# A Nanobody on an M15 Family Metallopeptidase from Sinorhizobium

The target is an M15 family metallopeptidase from Sinorhizobium sp. BG8, and the sequence shown may be one domain of it. The binder is a nanobody. No affinity has been measured here: the structures and the binding outcomes alike are computed predictions.

Target sequence: MSELRRGPWRHRAEHGGDGSSIAGLPPRPAFRPLLSLEEKQAIFGKFSFQSDPVPGNPENIRILGDWEQKNIVNVKIPLQGFLGKSGPLSMRFHRAAERQLTALWLEWESSGLLDRILTYDGAYVPRFQRKSKTKLSNHAFGTAFDINAAFNPLGAEPALMGQKGCIRELVSIANKHGFYWGGHFLVREDGMHFEVAKLL

Starting nanobody: QVQLVESGGGLVQPGGSLRLSCAASGFTFSDYIMNWYRQVPGQGLEWVTSIARDGFTKYADSVKGRFTVSRDNPKSTVSLQMNSLKPEDTGVYYCMAQPSGYPRIEHWGQGTQVTVSS

Here is the predicted structure of the unmutated complex.
Amino acid sequence: MSELRRGPWRHRAEHGGDGSSIAGLPPRPAFRPLLSLEEKQAIFGKFSFQSDPVPGNPENIRILGDWEQKNIVNVKIPLQGFLGKSGPLSMRFHRAAERQLTALWLEWESSGLLDRILTYDGAYVPRFQRKSKTKLSNHAFGTAFDINAAFNPLGAEPALMGQKGCIRELVSIANKHGFYWGGHFLVREDGMHFEVAKLL
Amino acid sequence: QVQLVESGGGLVQPGGSLRLSCAASGFTFSDYIMNWYRQVPGQGLEWVTSIARDGFTKYADSVKGRFTVSRDNPKSTVSLQMNSLKPEDTGVYYCMAQPSGYPRIEHWGQGTQVTVSS
């Protein structure tokens, strides 16, 4: 945790002042992100893997054995007309979180919040964290998804209320369903990112 | 096979201008969000600007009004026009391509040096 989440990124100033962006963040949940590889493996299963770099993705891995087949499912969330598509939102995700993932997205719909989501930007990707040969991405467990990536770039202040691509209104519902928002990360904000931090 | 090659860096006096270019190959450029990041000496990597597939742009507060990002999808290039440069803009500038959608695989260039000094 400490090395890669705290990488060599320049952190924006946290001291108060007229320009403080902290004042506009939704409340943090009472739970924390899962902190260690061991904790994630205990909950989501341990898998063997090999580094499998491919052109353009030096962090790619190949998962060995049957963990993927046993644990990664194709979750079909029945959202009508979402992002201009006629079919359901389809997401490869860890089976342990299938129900809470579906419940989250359906509550976003029933709360009238789906129109805050302008893009769906991915979920399950078997890879290391960027510039790591040892630390797995949370996406490699199938427990994270990204939305509105262009409006909430990695390392940028998440879009403010009133700005295009703002997802701050989505966060409390995500917390209710056990998802932690990357806009609350202390070292490197990741305003596009949601991850399972509490199984329900 | 994916390649991002930055160019246009150099030495410039405070108040001057530079135009960076990033040439992309090996992927369908129009499907990607394009980003500029910079590594400032003695500090960490920081986000500078992004341009979405549809041309929506976003800028860090420290560069708003001075920097302009643009893309040319037929030529598979993204450019960064940097005006009114300050010594604080000194650093290595990286182009990064991020797909919108599944799977999320980021591609990074090797960087180009920008030095703003009298």

Residues in both chains are numbered sequentially along the sequence shown, not by an antibody numbering scheme.

The nanobody covers a surface built mostly from loops. One part, formed by Ala149, Ala150, Phe151, Pro153, Ala156 and Lys164 of the target, is largely hydrophobic. Another, the loop from Thr119 to Arg127 together with Asp146 and Arg130, is more polar and charged. The N-terminal stretch around Pro8, Trp9 and Arg10 adds a third patch, and Pro55 to Asn57 a fourth.

In the starting design, the first working design, binder residues Ile33 and Phe56 packed against the hydrophobic part. Lys58 hydrogen-bonded to the backbone of the target's Phe151 and Glu157. In the third binding loop, CDR3, Ser100 hydrogen-bonded to Asp121, Arg104 formed a salt bridge with Asp146, and Glu106 formed one with Arg130. Framework residues Tyr37, Gln43, Leu45 and Glu46 held the N-terminal stretch.

Mutant 1. The mutations were Ser30 to Asp in CDR1 and Lys58 to Arg in CDR2. Predicted affinity for the target after this pair was reduced, so the working design stayed as it was. Ser30 had no steady contact with the target. Lys58 had hydrogen bonds to the backbone of Phe151 and Glu157 and packed on Pro153. The mutant could not be placed reliably, so its new contacts are unknown. Arginine keeps lysine's positive charge but is bulkier, which may not have suited this spot, though the pair leaves the cause open.

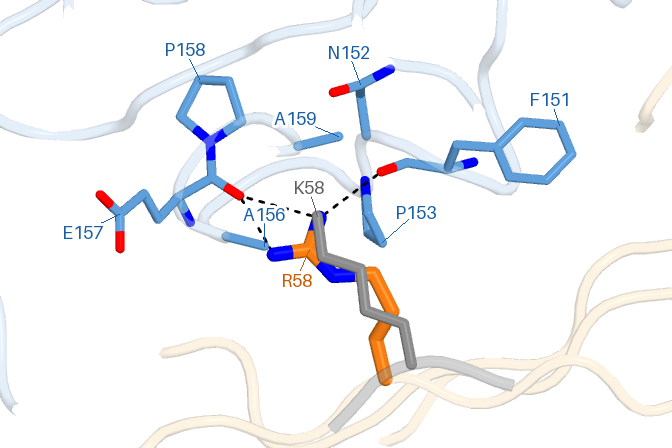
Lys58 to Arg, with the old side chain in gray, the new one in orange and target residues, including Phe151, Pro153 and Glu157, in blue. Only one of the repeated predictions is pictured each time, with dashes for its possible hydrogen bonds; the text follows the consensus of the predictions, so the two can differ.

Mutant 2. The mutation was Ser100 to Lys, in CDR3. With it, the association of this binder with the target was predicted to deteriorate, and serine was kept. Ser100 had hydrogen-bonded to the target's Asp121, and no dependable placement was found for the lysine version. A positive charge near an aspartate might have been expected to help, so the likelier problem is the much greater size of lysine.

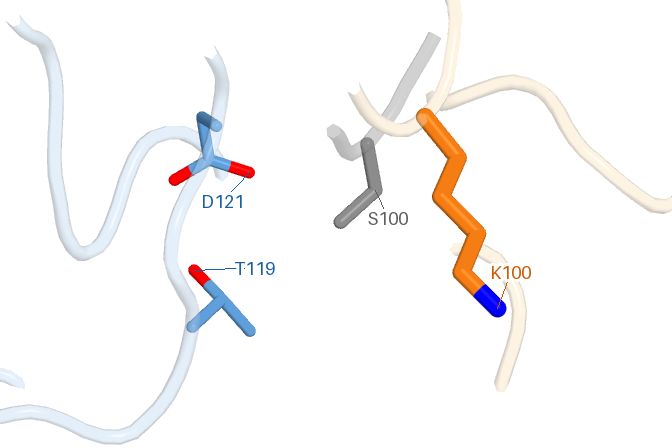
Ser100 to Lys beside the target's Thr119 and Asp121.

Mutant 3. The mutation was Phe56 to Leu, in CDR2. It was predicted to weaken binding to the target severely, and phenylalanine remained. Phe56 had packed on the target's Phe151 and Lys164, while the leucine mutant gave no trustworthy arrangement at the interface. Leucine is also hydrophobic but has no aromatic ring, which suggests that the ring itself matters here.

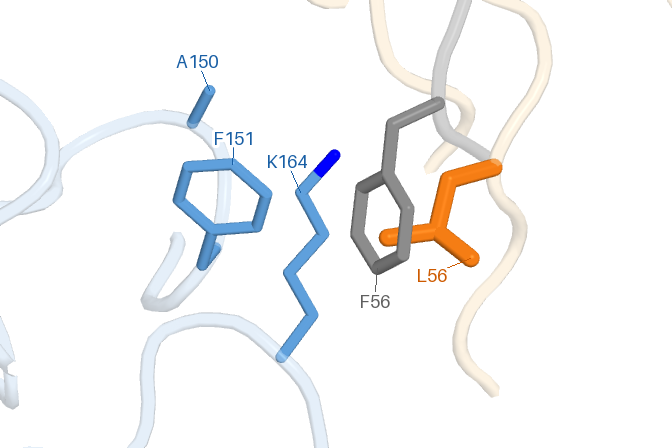
Phe56 to Leu near the target's Ala150, Phe151 and Lys164.

Mutant 4. The mutation was Ser50 to Met, also in CDR2. With it, this binder was expected to grip the target much worse, so the working design was unchanged. Ser50 had made only light contact with the target's Ala150 and Pro153, and the model could not settle on a position for the mutant. Methionine is far larger than serine, and this closely packed spot probably had no space for it.

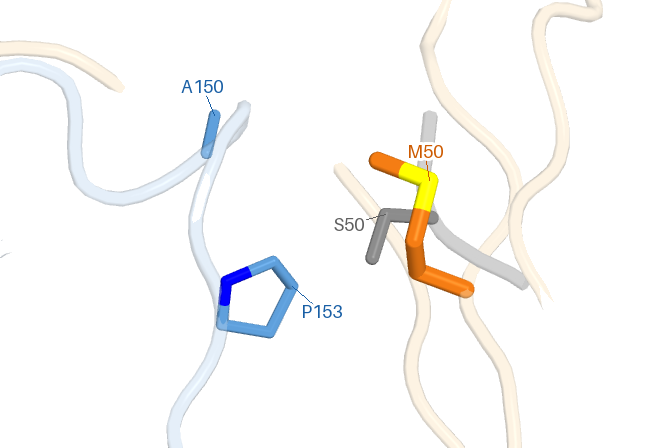
Ser50 to Met near the target's Ala150 and Pro153.

Mutant 5. Three mutations came together: Asn35 to Ile in CDR1, Phe56 to Arg in CDR2 and His107 to Phe in CDR3. Computed for the trio was far weaker binding to the target, and none was carried forward. Asn35 had only grazed the target's Pro153, Phe56 had packed on Phe151 and Lys164, and His107 had packed on Gly56 and hydrogen-bonded to its backbone. The mutant's own contacts could not be resolved. Arginine at 56 replaces an aromatic ring with a positive charge near a lysine, a plausible source of trouble, but the three effects cannot be separated.

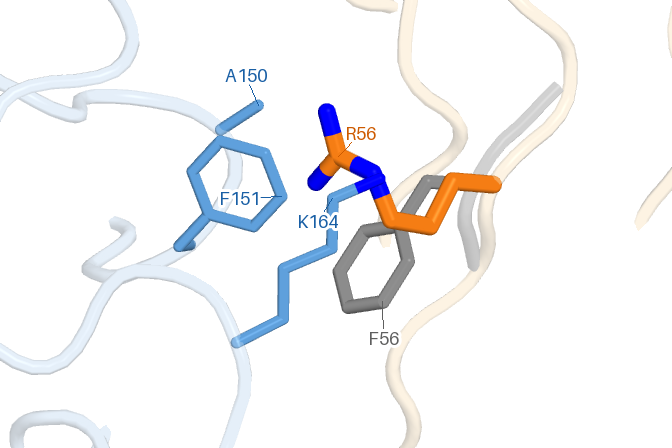
Phe56 to Arg, with the mutant laid onto the earlier design's pose, near the target's Ala150, Phe151 and Lys164.

Mutant 6. The mutations were Ser50 to Asp in CDR2, with Gly101 to Val and Arg104 to Asn in CDR3. As for this variant, it was predicted to bind the target much worse, and the working design stood. Ser50 had touched Ala150 and Pro153 lightly, and Gly101 had brushed the target's Tyr120, Asp121 and Gly122. Arg104 had packed on Asp146 and formed a salt bridge with it, although it also lay near the like-charged Arg127. No reliable pose emerged. Uncharged asparagine cannot form that salt bridge, which may have contributed, but no single mutation can be blamed.

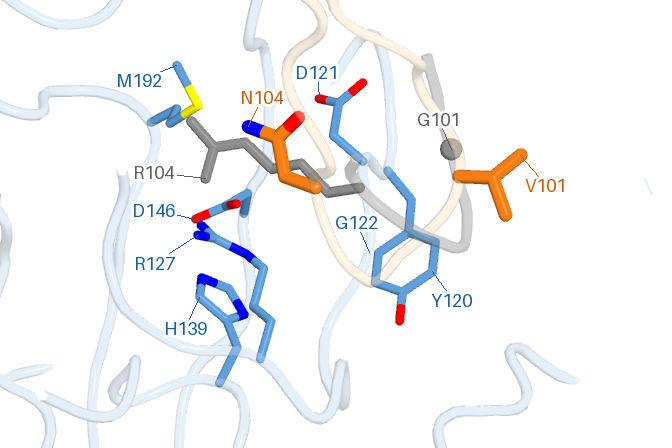
Arg104 to Asn and Gly101 to Val, with the mutant laid onto the earlier design's pose, near target residues including Tyr120, Asp121, Arg127 and Asp146.

Mutant 7. The mutation was Ile33 to Gly, in CDR1. Predicted affinity for the target after this change was greatly reduced, and isoleucine stayed. Ile33 had packed on the target's Ala149 and Ala150, and the glycine version had no dependable placement. Glycine has no side chain with which to replace that hydrophobic contact, the probable reason for the loss.

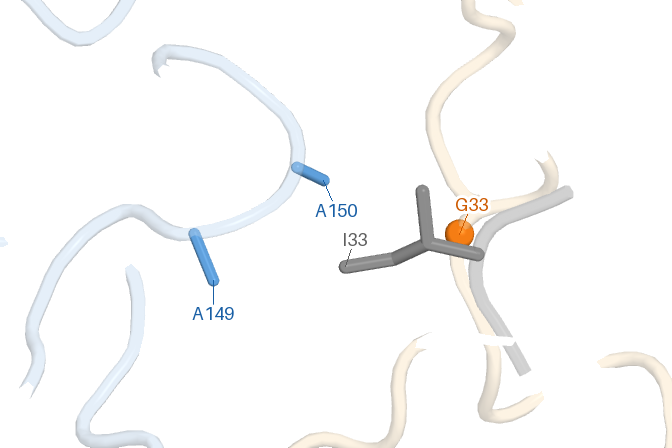
Ile33 to Gly near the target's Ala149 and Ala150.

Mutant 8. The mutation was Arg104 to Lys, in CDR3. With it, the association of this binder with the target was predicted to hold at about the same level, and arginine was retained in the working design. Both side chains packed on the target's Asp146 and formed a salt bridge with it, while the closeness to Arg127 was no longer seen with lysine. The shared positive charge probably explains why so little changed.

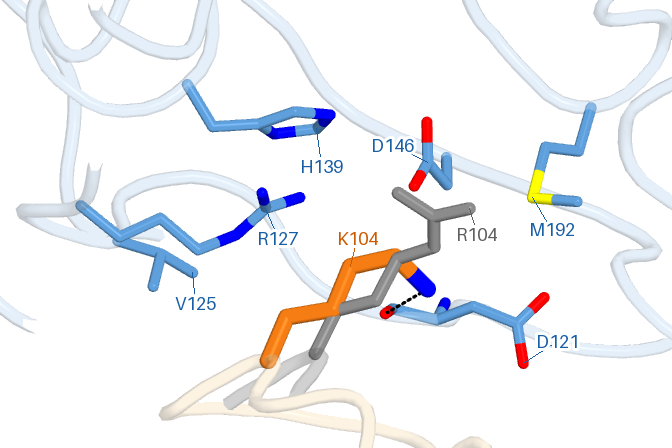
Arg104 to Lys near target residues including Arg127, His139 and Asp146.

Mutant 9. The mutations were Asp54 to Glu in CDR2 and Ile105 to Lys in CDR3. Together they were predicted to weaken binding to the target severely, so neither was kept. Asp54 had touched the target's Lys164 only slightly, whereas Ile105 had packed on Asn57. The mutant's contacts could not be assigned with confidence. Glutamate preserves the charge at 54, so the swap of a hydrophobic residue for a charged one at 105 is the more suspect, though the pair was not separated.

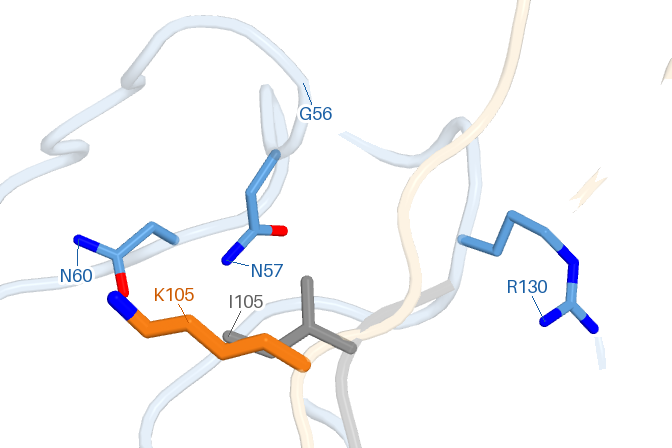
Ile105 to Lys near the target's Gly56, Asn57, Asn60 and Arg130.

Mutant 10. The mutations were Phe56 to Tyr in CDR2 and Gly101 to Ala in CDR3. With both, this binder was expected to grip the target worse, and the working design did not change. Tyr56 still packed on the target's Phe151 and Lys164, as Phe56 had. At 101, the light contacts with Tyr120, Asp121 and Gly122 shrank to one with Asp121. Tyrosine keeps the aromatic ring, which fits its preserved contacts, but this pair alone does not show which mutation was costly.

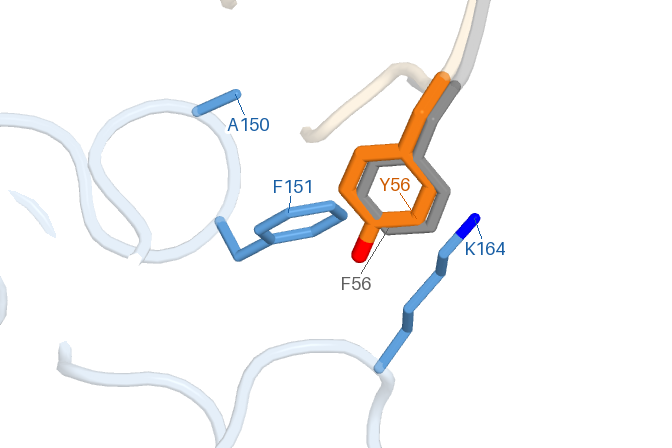
Phe56 to Tyr near the target's Ala150, Phe151 and Lys164.

Mutant 11. The mutation was Gly101 to Ala, now by itself. Computed for it was weaker binding to the target, and glycine was kept. Again only the slight contact with Asp121 remained at 101. Elsewhere, Gln1 of the binder no longer packed on the target's Pro55, and Arg104 no longer lay close to Arg127. Even one added methyl group seems unwelcome here. This mutation could therefore account for the previous loss, while the effect of Tyr56 stays unresolved.

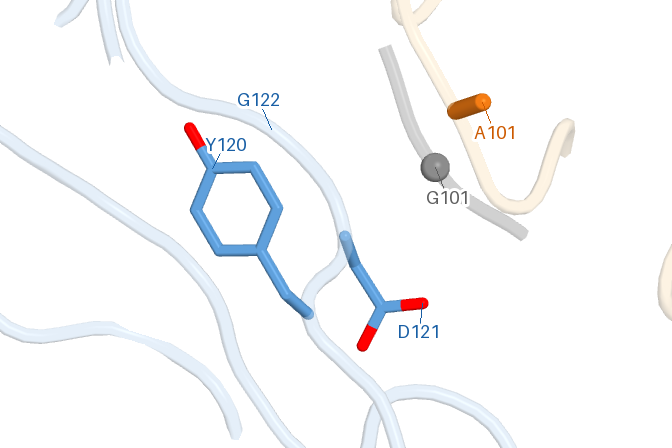
Gly101 to Ala near the target's Tyr120, Asp121 and Gly122.

Mutant 12. The mutation was Tyr102 to Asp, in CDR3. The Asp102 variant was predicted to bind the target better, and it became the new working design. Tyr102 had only skimmed the target's Arg92, Asp121, Gly122, Ala123 and Tyr124. Asp102 hydrogen-bonded to Tyr120 and to the backbone of Ala123, and packed on Tyr120 and Gly122. The contact between Gln1 and Pro55 was lost. A small, polar, charged side chain appears to suit the hydrogen-bonding groups of this loop better than a large aromatic one.

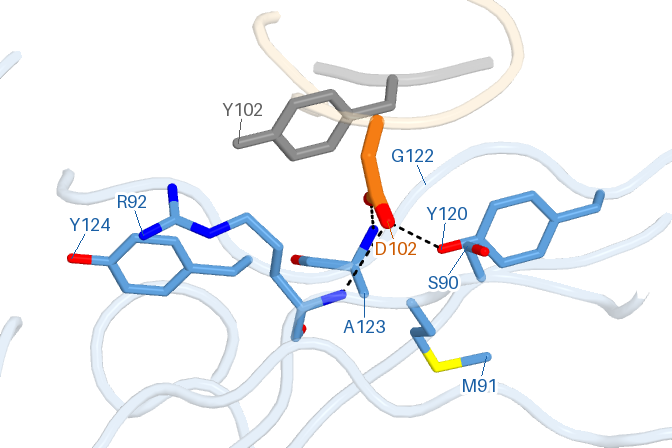
Tyr102 to Asp near target residues including Arg92, Tyr120, Gly122 and Ala123.

Mutant 13. With Asp102 in place, the mutations were Asp54 to Glu and Phe56 to Thr in CDR2, and Gly101 to Arg in CDR3. Predicted affinity for the target after this trio was greatly reduced, and all three were dropped. Asp54 had lightly touched Lys164, Phe56 had packed on Phe151 and Lys164, and Gly101 had shared a backbone-to-backbone hydrogen bond with Tyr120. No trustworthy pose was obtained. Threonine lacks an aromatic ring and arginine is far bulkier than glycine, so either could have contributed.

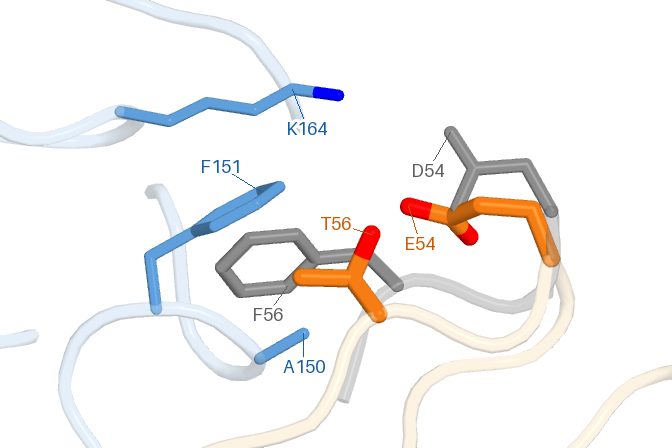
Phe56 to Thr and Asp54 to Glu near the target's Ala150, Phe151 and Lys164.

Mutant 14. The mutations were Lys58 to Arg in CDR2 and Arg104 to Gln in CDR3. With them, the association of this binder with the target was predicted to deteriorate sharply, and the working design was retained. Arg58 kept the hydrogen bonds to the backbone of Phe151 and Glu157 but lost the packing on Pro153. Arg104 had packed on Gly122 and Asp146 and held a salt bridge with Asp146; Gln104 packed on Val125 instead, and its backbone hydrogen-bonded to Arg130. Asp102 lost both its hydrogen bonds, while Trp108 gained packing on Lys131. Uncharged glutamine cannot replace the salt bridge, a likely part of the loss.

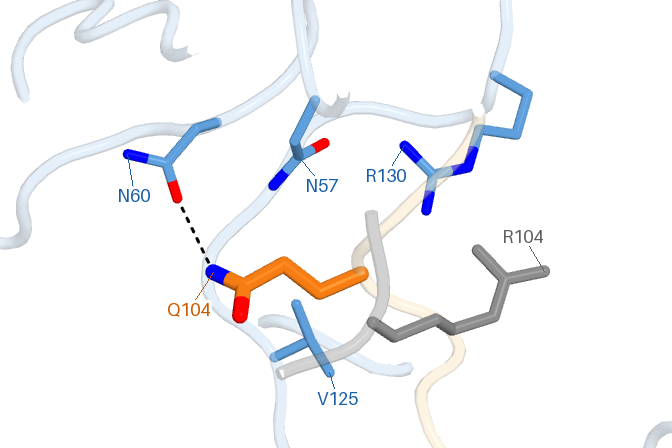
Arg104 to Gln, with the old binder laid onto the new pose, near the target's Asn57, Asn60, Val125 and Arg130.

Mutant 15. The mutation was Arg104 to Gln alone. It was predicted to weaken binding to the target, though less drastically than the preceding pair, and arginine stayed. Gln104 hydrogen-bonded to the backbone of Asp121 and packed on Val125, but the salt bridge with Asp146 was gone. The binder's Asp61 also came close to the like-charged Glu157. The missing positive charge opposite Asp146 is the simplest explanation.

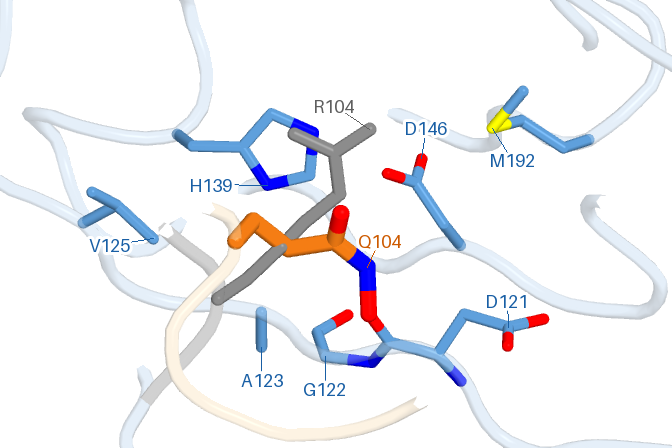
Arg104 to Gln near target residues including Asp121, Val125 and Asp146.

Mutant 16. The mutation was Phe56 to Leu, tried again now that Asp102 was present. With it, this binder was expected to grip the target much worse, and phenylalanine was kept. Phe56 had still been packing on Phe151 and Lys164, and once more the leucine mutant could not be placed dependably. Asp102 evidently did not compensate for the missing aromatic ring.

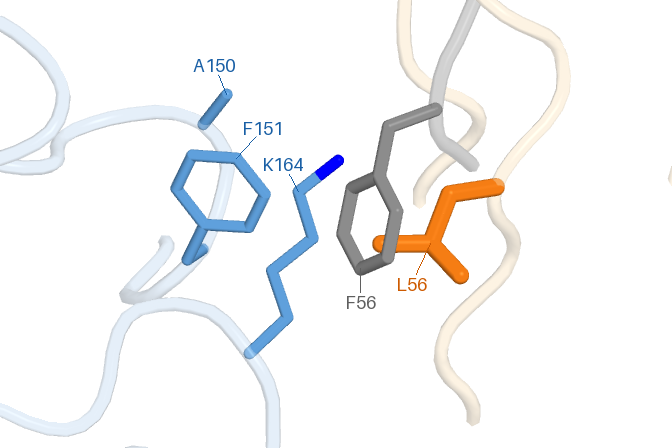
Phe56 to Leu near the target's Ala150, Phe151 and Lys164.

Mutant 17. The mutations were Gln98 to Arg and Arg104 to Gln, both in CDR3. Computed for the pair was tighter binding to the target, and both entered the working design. Gln98 had packed on the target's Met192. Arg98 formed a salt bridge with Asp146, hydrogen-bonded to the backbone of Asp121 and packed on Ala149. Gln104 hydrogen-bonded to Asp146 and packed on Gly122, Ala123 and His139. Asp54 also gained a salt bridge with Lys164, and Gln1 again packed on Pro55, while Asp102 stopped packing on Gly122. Since Gln104 alone had been unfavorable, the gain seems to depend on Arg98, which supplies the positive charge that position 104 gave up.

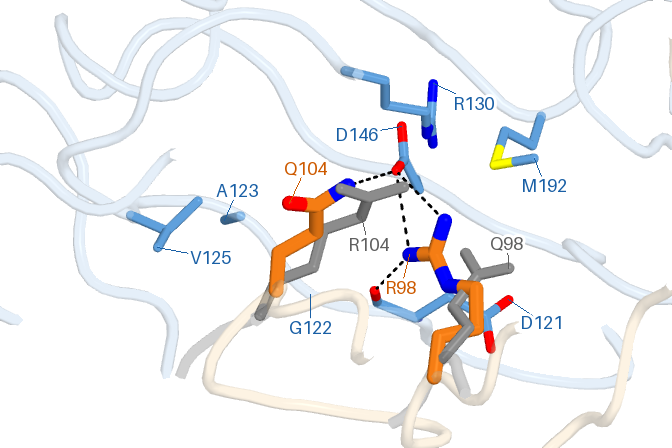
Arg104 to Gln and Gln98 to Arg near target residues including Asp121, Ala123, Asp146 and Met192.

Mutant 18. The mutations were Pro99 to Ile, Gln104 to Ile and Ile105 to Met, all in CDR3. This variant was predicted to bind the target better, and all three were carried forward. Residue 99 touched Asp121 only lightly before and after. Gln104 gave up its hydrogen bond to Asp146, but Ile104 kept the packing on Gly122, Ala123 and His139 and added Val125. Met105 lost the packing on Asn57. Asp102 packed on Gly122 again, whereas Gln1 lost Pro55, Arg98 lost Ala149, and Ser100 lost a hydrogen bond to the backbone of Tyr120. A hydrophobic side chain at 104 plausibly suits Ala123 and Val125, but the three contributions were not separated.

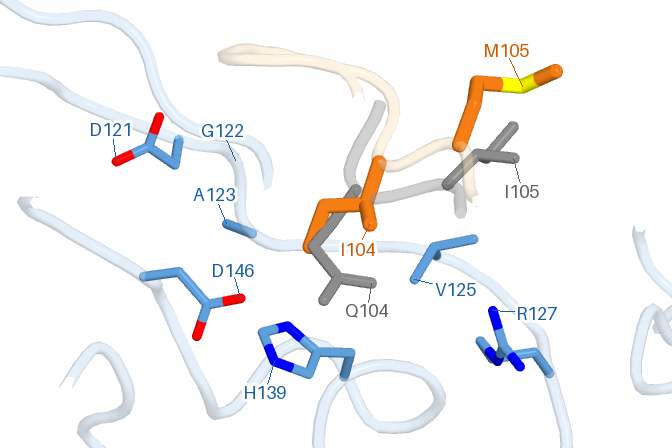
Gln104 to Ile and Ile105 to Met near target residues including Ala123, Val125, His139 and Asp146.

This last mutant is the best design overall, predicted to bind far better than the starting nanobody. It carries Arg98, Ile99, Asp102, Ile104 and Met105.

Final nanobody: QVQLVESGGGLVQPGGSLRLSCAASGFTFSDYIMNWYRQVPGQGLEWVTSIARDGFTKYADSVKGRFTVSRDNPKSTVSLQMNSLKPEDTGVYYCMARISGDPIMEHWGQGTQVTVSS

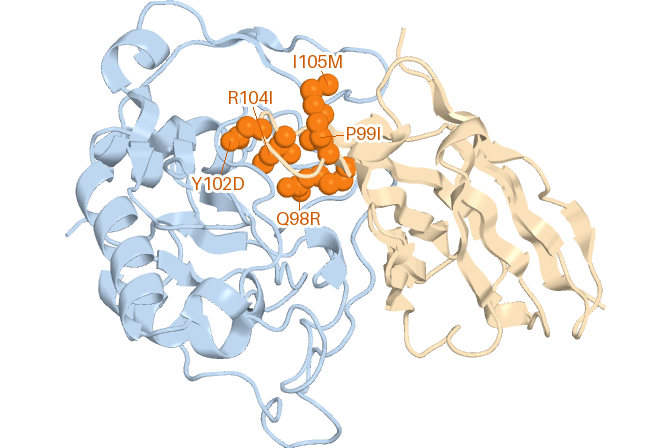
The whole final complex, with the target in pale blue, the binder in pale orange and the side chains that differ from the start as orange spheres.

What does this target want from a binder? Against its hydrophobic part, the predictions favor an aromatic side chain at 56, where leucine failed twice, and a hydrophobic one at 33, where glycine failed. Tyrosine at 56 kept the contacts, but its own effect is unknown. Position 50 is best left small, since methionine there was costly. Lysine at 58 is the safer choice, although arginine was tried only alongside other mutations.

Against the polar loop and Asp146, the predictions favor one well-placed positive charge. Arginine or lysine at 104 served, and so did arginine at 98, after which 104 could become uncharged and then hydrophobic. Removing the charge from 104 without that replacement was unfavorable. Aspartate at 102 suits Tyr120 and Ala123, glycine at 101 should not be enlarged, and serine at 100 is preferable to lysine. At 105, methionine was accepted within a favorable trio and lysine appeared in an unfavorable pair, so avoiding charge there is a reasonable but unproven guide.

Finally, the framework contacts with the N-terminal stretch, including the salt bridge from Glu46 to the target's Arg10, persist in the final model, as does Glu106 pairing with Arg130, now joined by Arg127. None of these binder residues was mutated, so their importance is inferred from their contacts alone.